The target was an mRNA interferase from Holophagaceae.

Target sequence: MTSDFQKCSRGEIWLLDWNPRRGSEQGGFRPGLIIQSDLGNHAEGARTTVVVPLTTQGRAYAFYVPIPKGKENGLPADSWANATQIFTVDKSRLTKRLGKATPVQMKALAEALSAVLDF

Starting binder sequence: MSLIEQAVEKLKAEGFSDEKIEEVVKDLEEMEKAKSDEEISEILAELRKKYPDAKIRKVVTQFAMALQQQ

Here is the predicted structure of the unmutated complex.
């Protein structure tokens, strides 16, 4: 019953509680995009998922996938998924579900990840 | 080995014809002339439209990433 509050699915965008770092670098609450398969996300006893962080400081780089602010994704600003940064996170870091990326955006991210990882 | 030579090796390993490889190489050589990361990404977007094949799209994307990291 209590584990249901941390259910997450591939393609969802969540606000994550990133541990504070020295200084104020990289700390605080920032969005992440779930990329782990739902067989893994929904497995009994699954404590972790895999995310790609979203940044508002996007640049015109091949490994930044645009995720513009939209009604279905709940983002506060136009964002980019950074395909060079892949994190396994404890689901306790998932604080609030913001929404979902579109299938087109997930396909673009899969292609960026494949290029980064040479799959 | 140069970035172009690496791209050629990858395309040959995937079994593309010499003619297709030459076409892709011409496009990569034009990308090398770009003067900014923004221009590289604009060219990449055009090449992704030109080449529907996923293996070619991966190679041109990896090439763009390599240029942007120099």

All structures and changes in binding described here were predicted by computer, and none was measured.

The first candidate had phenylalanine in place of the binder's Asp37, isoleucine in place of Ser41 and tyrosine in place of Gln69. The set was predicted to be tolerated, with no clear gain. The new side chains lay more broadly against the target's Ala60–Phe63 loop, but losing Ser41's hydrogen bond to the Ala60 backbone may have offset this. The starting design remained the running best.

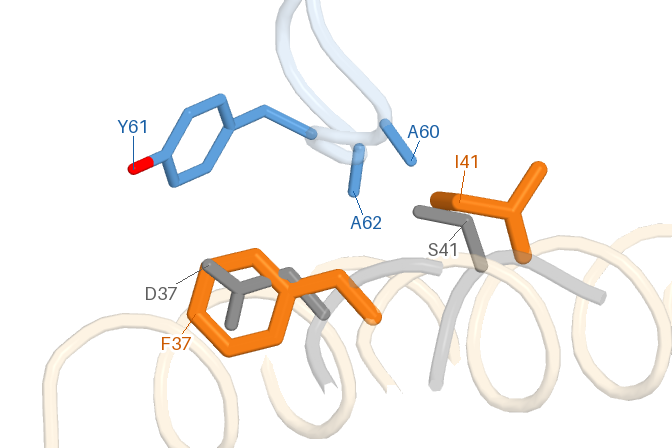
Isoleucine in place of Ser41 and phenylalanine in place of Asp37 near target Ala60, Tyr61 and Ala62, with old side chains gray, new ones orange and target residues blue. In every panel, a dashed line is a polar contact in that particular model; the description keeps to bonds found in a majority of the models.

With glutamate in place of Arg48, lysine in place of Arg57 and arginine in place of Gln62, the modelled interaction became much weaker, and the binder could not be placed reliably. Both original arginines had formed salt bridges with the target's Glu111, which a glutamate would probably repel. Gln62 had hydrogen-bonded to target Asp118 and the Ala115 backbone.

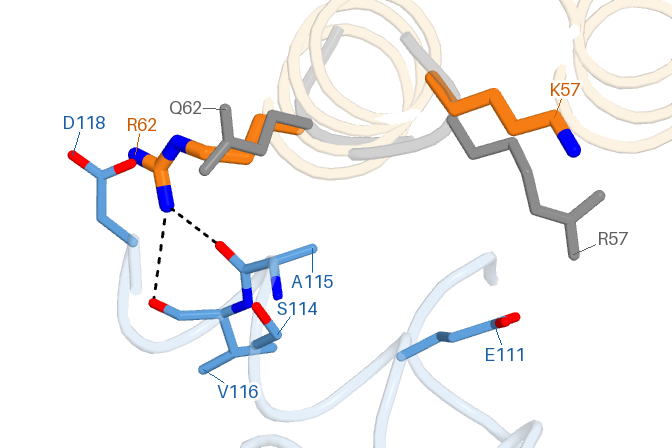
Arginine in place of Gln62 and lysine in place of Arg57, with target Glu111, Ala115 and Asp118.

Lysine in place of Glu38, glycine in place of Ser41 and arginine in place of Gln68 gave a far poorer predicted binder of uncertain position. All three original residues had touched the target's Ala60. Gln68 had hydrogen-bonded to the backbone there and at Ala62, an arrangement that the longer arginine might not reproduce.

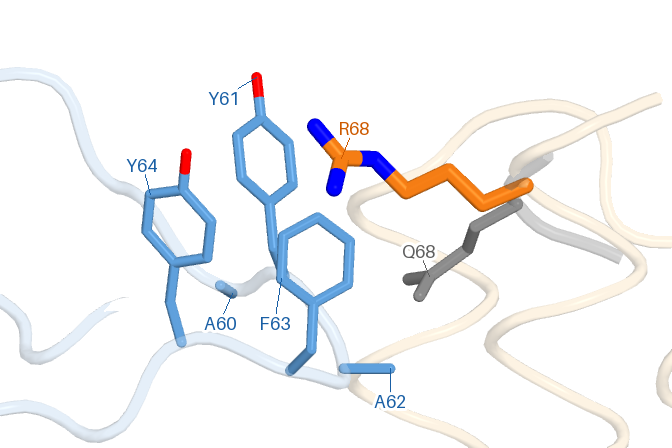
Arginine in place of Gln68, with the target's Ala60–Tyr64 stretch.

Leucine in place of each of Glu38, Ala64 and Gln68 was predicted to be severely damaging and left no dependable complex. A leucine side chain cannot form Gln68's hydrogen bonds, and Ala64, which only grazed the target's Ala62, may have had little room to grow.

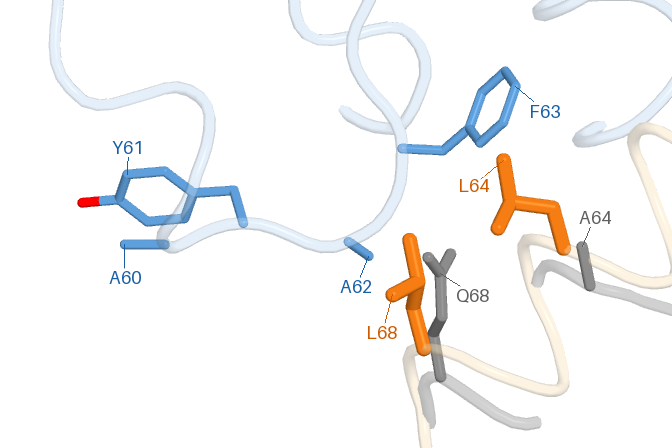
Leucine in place of Gln68 and Ala64, with target Ala60 to Phe63.

The next candidate, with tyrosine in place of Leu44, histidine in place of Gln62 and glutamine in place of Met65, was expected to be a much weaker binder. Its placement was unresolved. Leu44 had rested on the target's Ala62, and Met65 on Ala115 and Val116, so more polar replacements may have suited these nonpolar surfaces poorly.

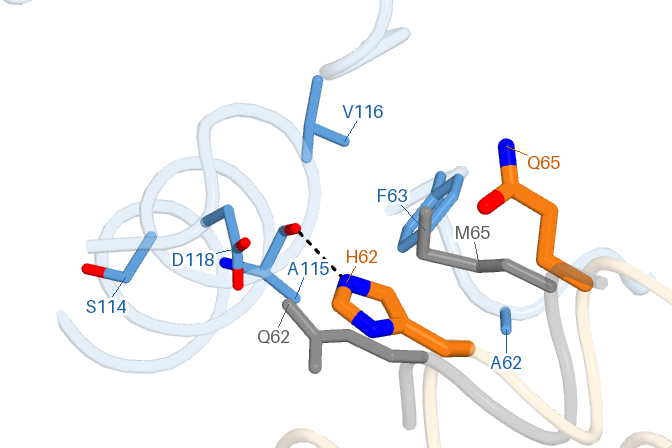
Glutamine in place of Met65 and histidine in place of Gln62, with target Ala115, Val116 and Asp118.

Asparagine in place of Leu44, leucine in place of Gln68 and glutamate in place of Gln69 weakened the modelled interaction. No trustworthy structure emerged, but the edits put an amide where a hydrocarbon had met the target's Ala62, and a hydrocarbon where an amide had bonded to the target backbone.

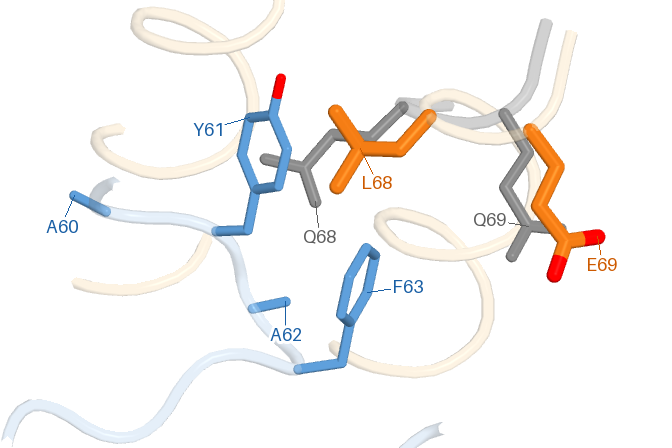
Leucine in place of Gln68 and glutamate in place of Gln69, with target Ala60 to Phe63.

Tyrosine in place of Ser41, together with isoleucine in place of Thr61, was predicted to be advantageous. On the binder's third helix, Tyr41 gave up serine's hydrogen bond but covered target Tyr61 as well as Ala60. On the fourth, Ile61 extended threonine's contact with target Ala115 to Glu111. The binder's Arg48 also gained a hydrogen bond to the target's Ala108 backbone. Larger side chains plausibly buried more surface, and this candidate became the running best.

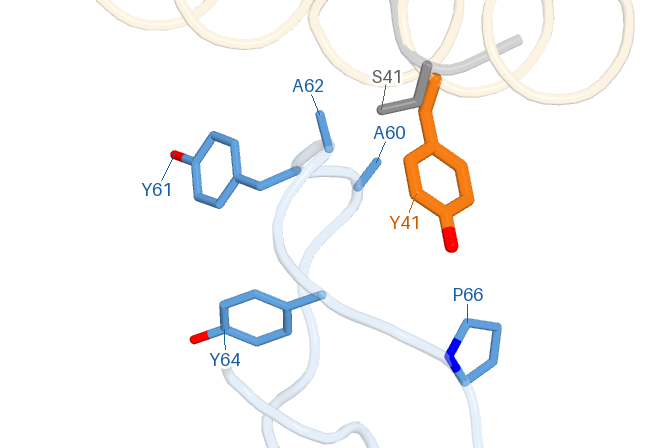
Tyrosine in place of Ser41, with target Ala60, Tyr61 and Tyr64.

Arginine in place of Glu14, tyrosine in place of Gln62 and phenylalanine in place of Gln69 made the modelled interaction much weaker. Arg14 bonded to the backbone of the target's terminal Phe119, and Phe69 met target Phe63. However, Tyr62 lost glutamine's hydrogen bonds, and the binder's Lys58 lost its contacts with Ala115, Asp118 and Phe119. These losses together may have outweighed the gains.

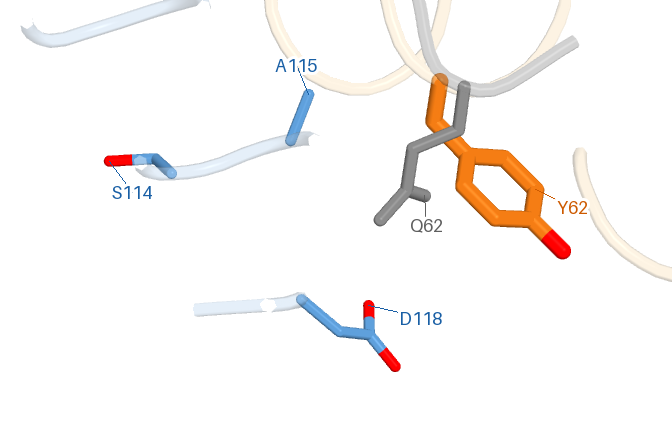
Tyrosine in place of Gln62, with target Ser114, Ala115 and Asp118.

A candidate with arginine in place of Glu14, proline in place of Ala54 and methionine in place of the binder's Phe63 was a far poorer predicted binder, with no reliable orientation. None of the replaced residues had touched the target consistently, so contacts did not explain the result.

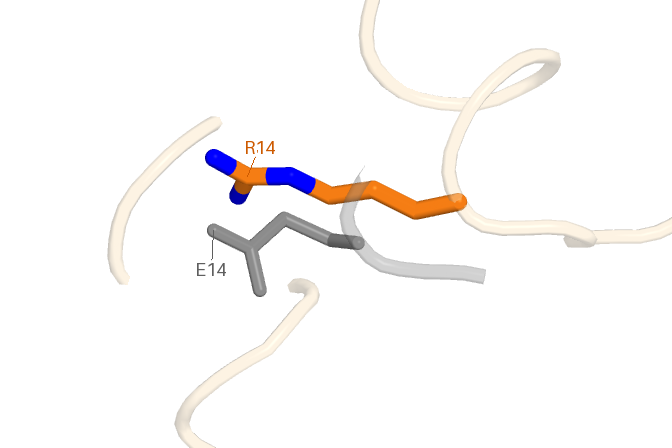
Arginine in place of Glu14, with no target residue near enough to be drawn.

Tyrosine in place of Arg48, valine in place of Ile61 and glutamate in place of Gln68 were predicted to be highly damaging, leaving the complex ill defined. Tyrosine lacked the charge that had paired Arg48 with target Glu111, and valine offered less surface to Ala115. Glutamate, although shaped like glutamine, cannot donate hydrogen bonds to backbone carbonyls.

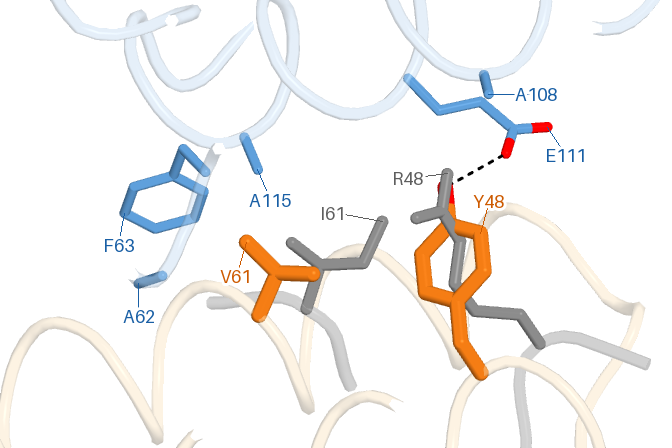
Valine in place of Ile61 and tyrosine in place of Arg48, with target Ala108, Glu111 and Ala115.

With proline in place of Ala54 and valine in place of Lys58, the design was expected to be a stronger binder. Pro54 made a new contact with the target's Glu111. Val58 gave up lysine's salt bridge to Asp118 and hydrogen bond to Phe119, but sat against Glu111, Ser114 and Ala115. Close packing along this target helix apparently mattered more than those polar links. Both edits entered the running best.

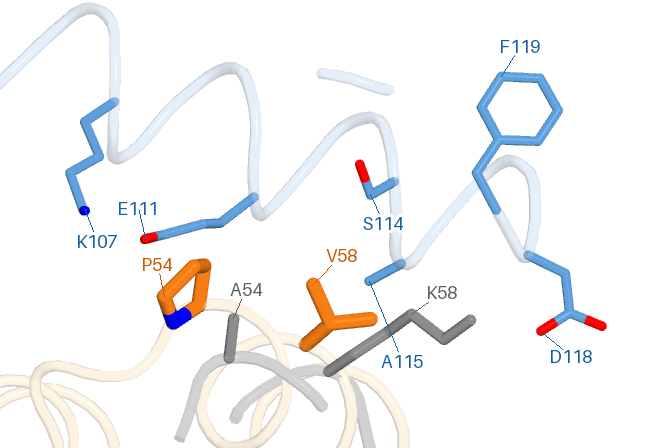
Valine in place of Lys58 and proline in place of Ala54, with target Glu111, Ser114, Ala115 and Asp118.

Alanine in place of Tyr41 and lysine in place of Val58 produced a poorer predicted binder. Ala41 kept only target Ala60, losing tyrosine's contact with Tyr61 and a hydrogen bond it had by then formed with the Tyr64 backbone. Lys58 recovered its polar links, but positions 54, 57 and 58 no longer packed against target Glu111, again suggesting that packing counted for more.

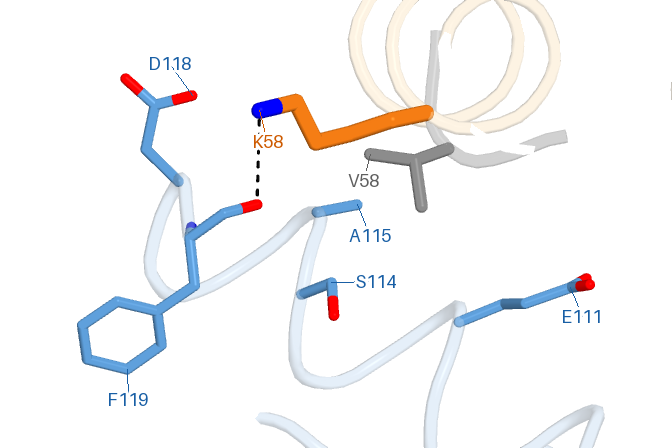
Lysine in place of Val58, with target Glu111, Asp118 and Phe119.

The modelled interaction was far weaker with lysine in place of Leu44 and histidine in place of Gln68, and no binding arrangement was convincing. Lysine brought a charge to the nonpolar contact with target Ala62, while histidine's rigid ring may have missed the backbone groups that glutamine reached.

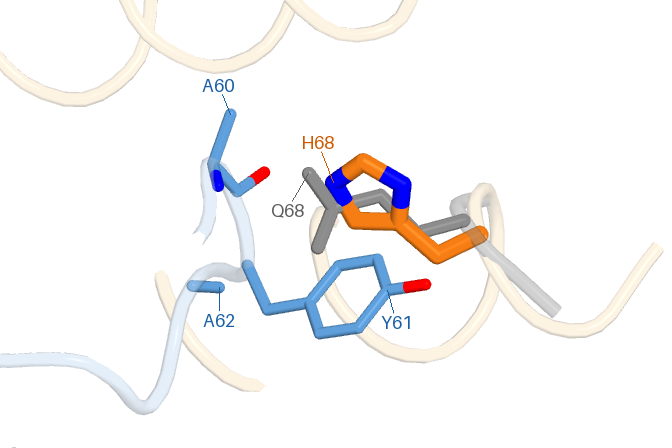
Histidine in place of Gln68, overlaid on the earlier design's pose beside target Ala60, Tyr61 and Ala62.

Serine in place of Asp37 and phenylalanine in place of Met65 were predicted to be very damaging. Position 37 stayed marginal to the interface. Met65 had spanned the target's Phe63, Ala115 and Val116, whereas Phe65 retained only Phe63. The stiff ring probably fitted less well than flexible methionine between the target's loop and helix.

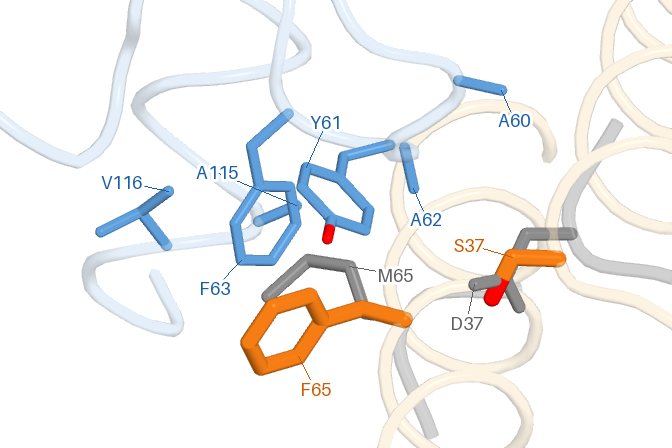
Phenylalanine in place of Met65 and serine in place of Asp37, with target Tyr61, Phe63, Ala115 and Val116.

Arginine in place of Glu14, alanine in place of Ile43 and tyrosine in place of Gln62 strengthened the modelled interaction. Arg14 bonded to the target's Phe119 backbone, and the binder's Ile61 gained contact with Ala112. Tyr62 only brushed the target, and Ala43 had no lasting contact. Arg14 and Tyr62 had fared badly alongside Lys58 and Phe69, so their value seemed to depend on context; here Val58 had left the Phe119 backbone free. All three edits were carried forward.

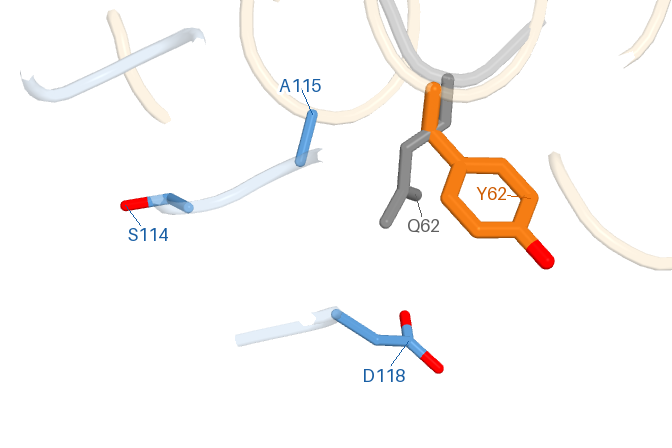
Tyrosine in place of Gln62, with target Ser114, Ala115 and Asp118.

Methionine in place of Tyr41, lysine in place of Val58 and glutamine in place of Tyr62 gave a design expected to be a much weaker binder. Met41 still covered the target loop, and Gln62 regained its hydrogen bonds. Lys58, however, bonded to target Phe119 while Arg14 lost that bond, consistent with competition between them. Packing against target Glu111 again disappeared at positions 54, 57 and 58.

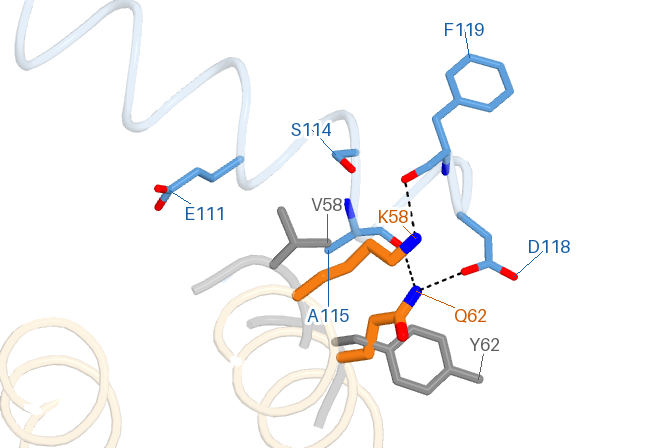
Lysine in place of Val58 and glutamine in place of Tyr62, with target Glu111, Ala115, Asp118 and Phe119.

Arginine in place of Lys12, asparagine in place of Asp37 and serine in place of Pro52 yielded a better predicted binder, which became the running best. Arg12 made no persistent contact, Asn37 only skimmed target Ala60 and Tyr61, and Ser52 grazed Lys107. These faint contacts did not account for the gain.

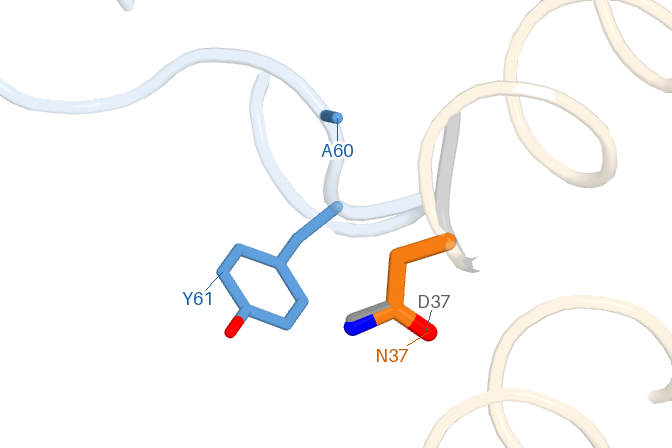
Asparagine in place of Asp37, with target Ala60 and Tyr61.

That candidate was the best overall, with a confidently modelled interface and far stronger predicted binding than the starting design.

Final binder sequence: MSLIEQAVEKLRARGFSDEKIEEVVKDLEEMEKAKSNEEIYEALAELRKKYSDPKIRVVVIYFAMALQQQ

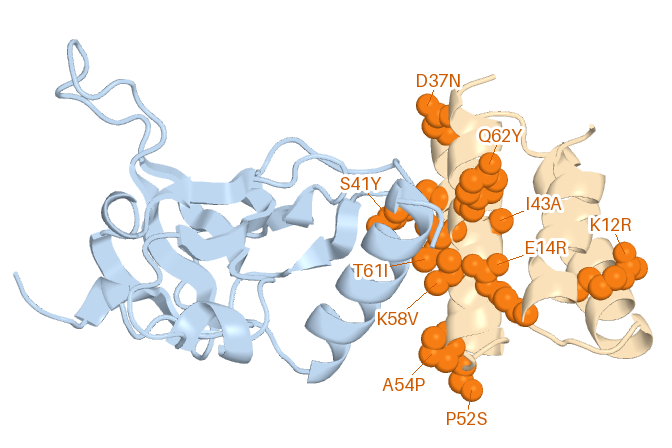
The final complex, with the target pale blue, the binder pale orange and side chains that differ from the start as orange spheres.

The predictions favored a binder that covered both the target's Ala60–Phe63 loop and its Ala108–Val116 helical face, although edits came in groups and individual contributions remain inferences. At the loop, they favored a large side chain such as Tyr41, a nonpolar Leu44, and the amide of Gln68 bonded to the target backbone. Along the helix, they favored compact nonpolar residues at binder positions 54, 58 and 61, with flexible Met65 bridging to the loop. Positive charges bordered this packing: Arg48 and Arg57 paired with target Glu111, Lys10 paired with Asp118, and Arg14 reached the Phe119 backbone.

The predictions argued against replacing Gln68, putting polar groups at position 44, removing the charge at 48, or using glutamine or phenylalanine at 65. They also disfavored restoring lysine at 58, where a salt bridge came with poorer packing against the target helix.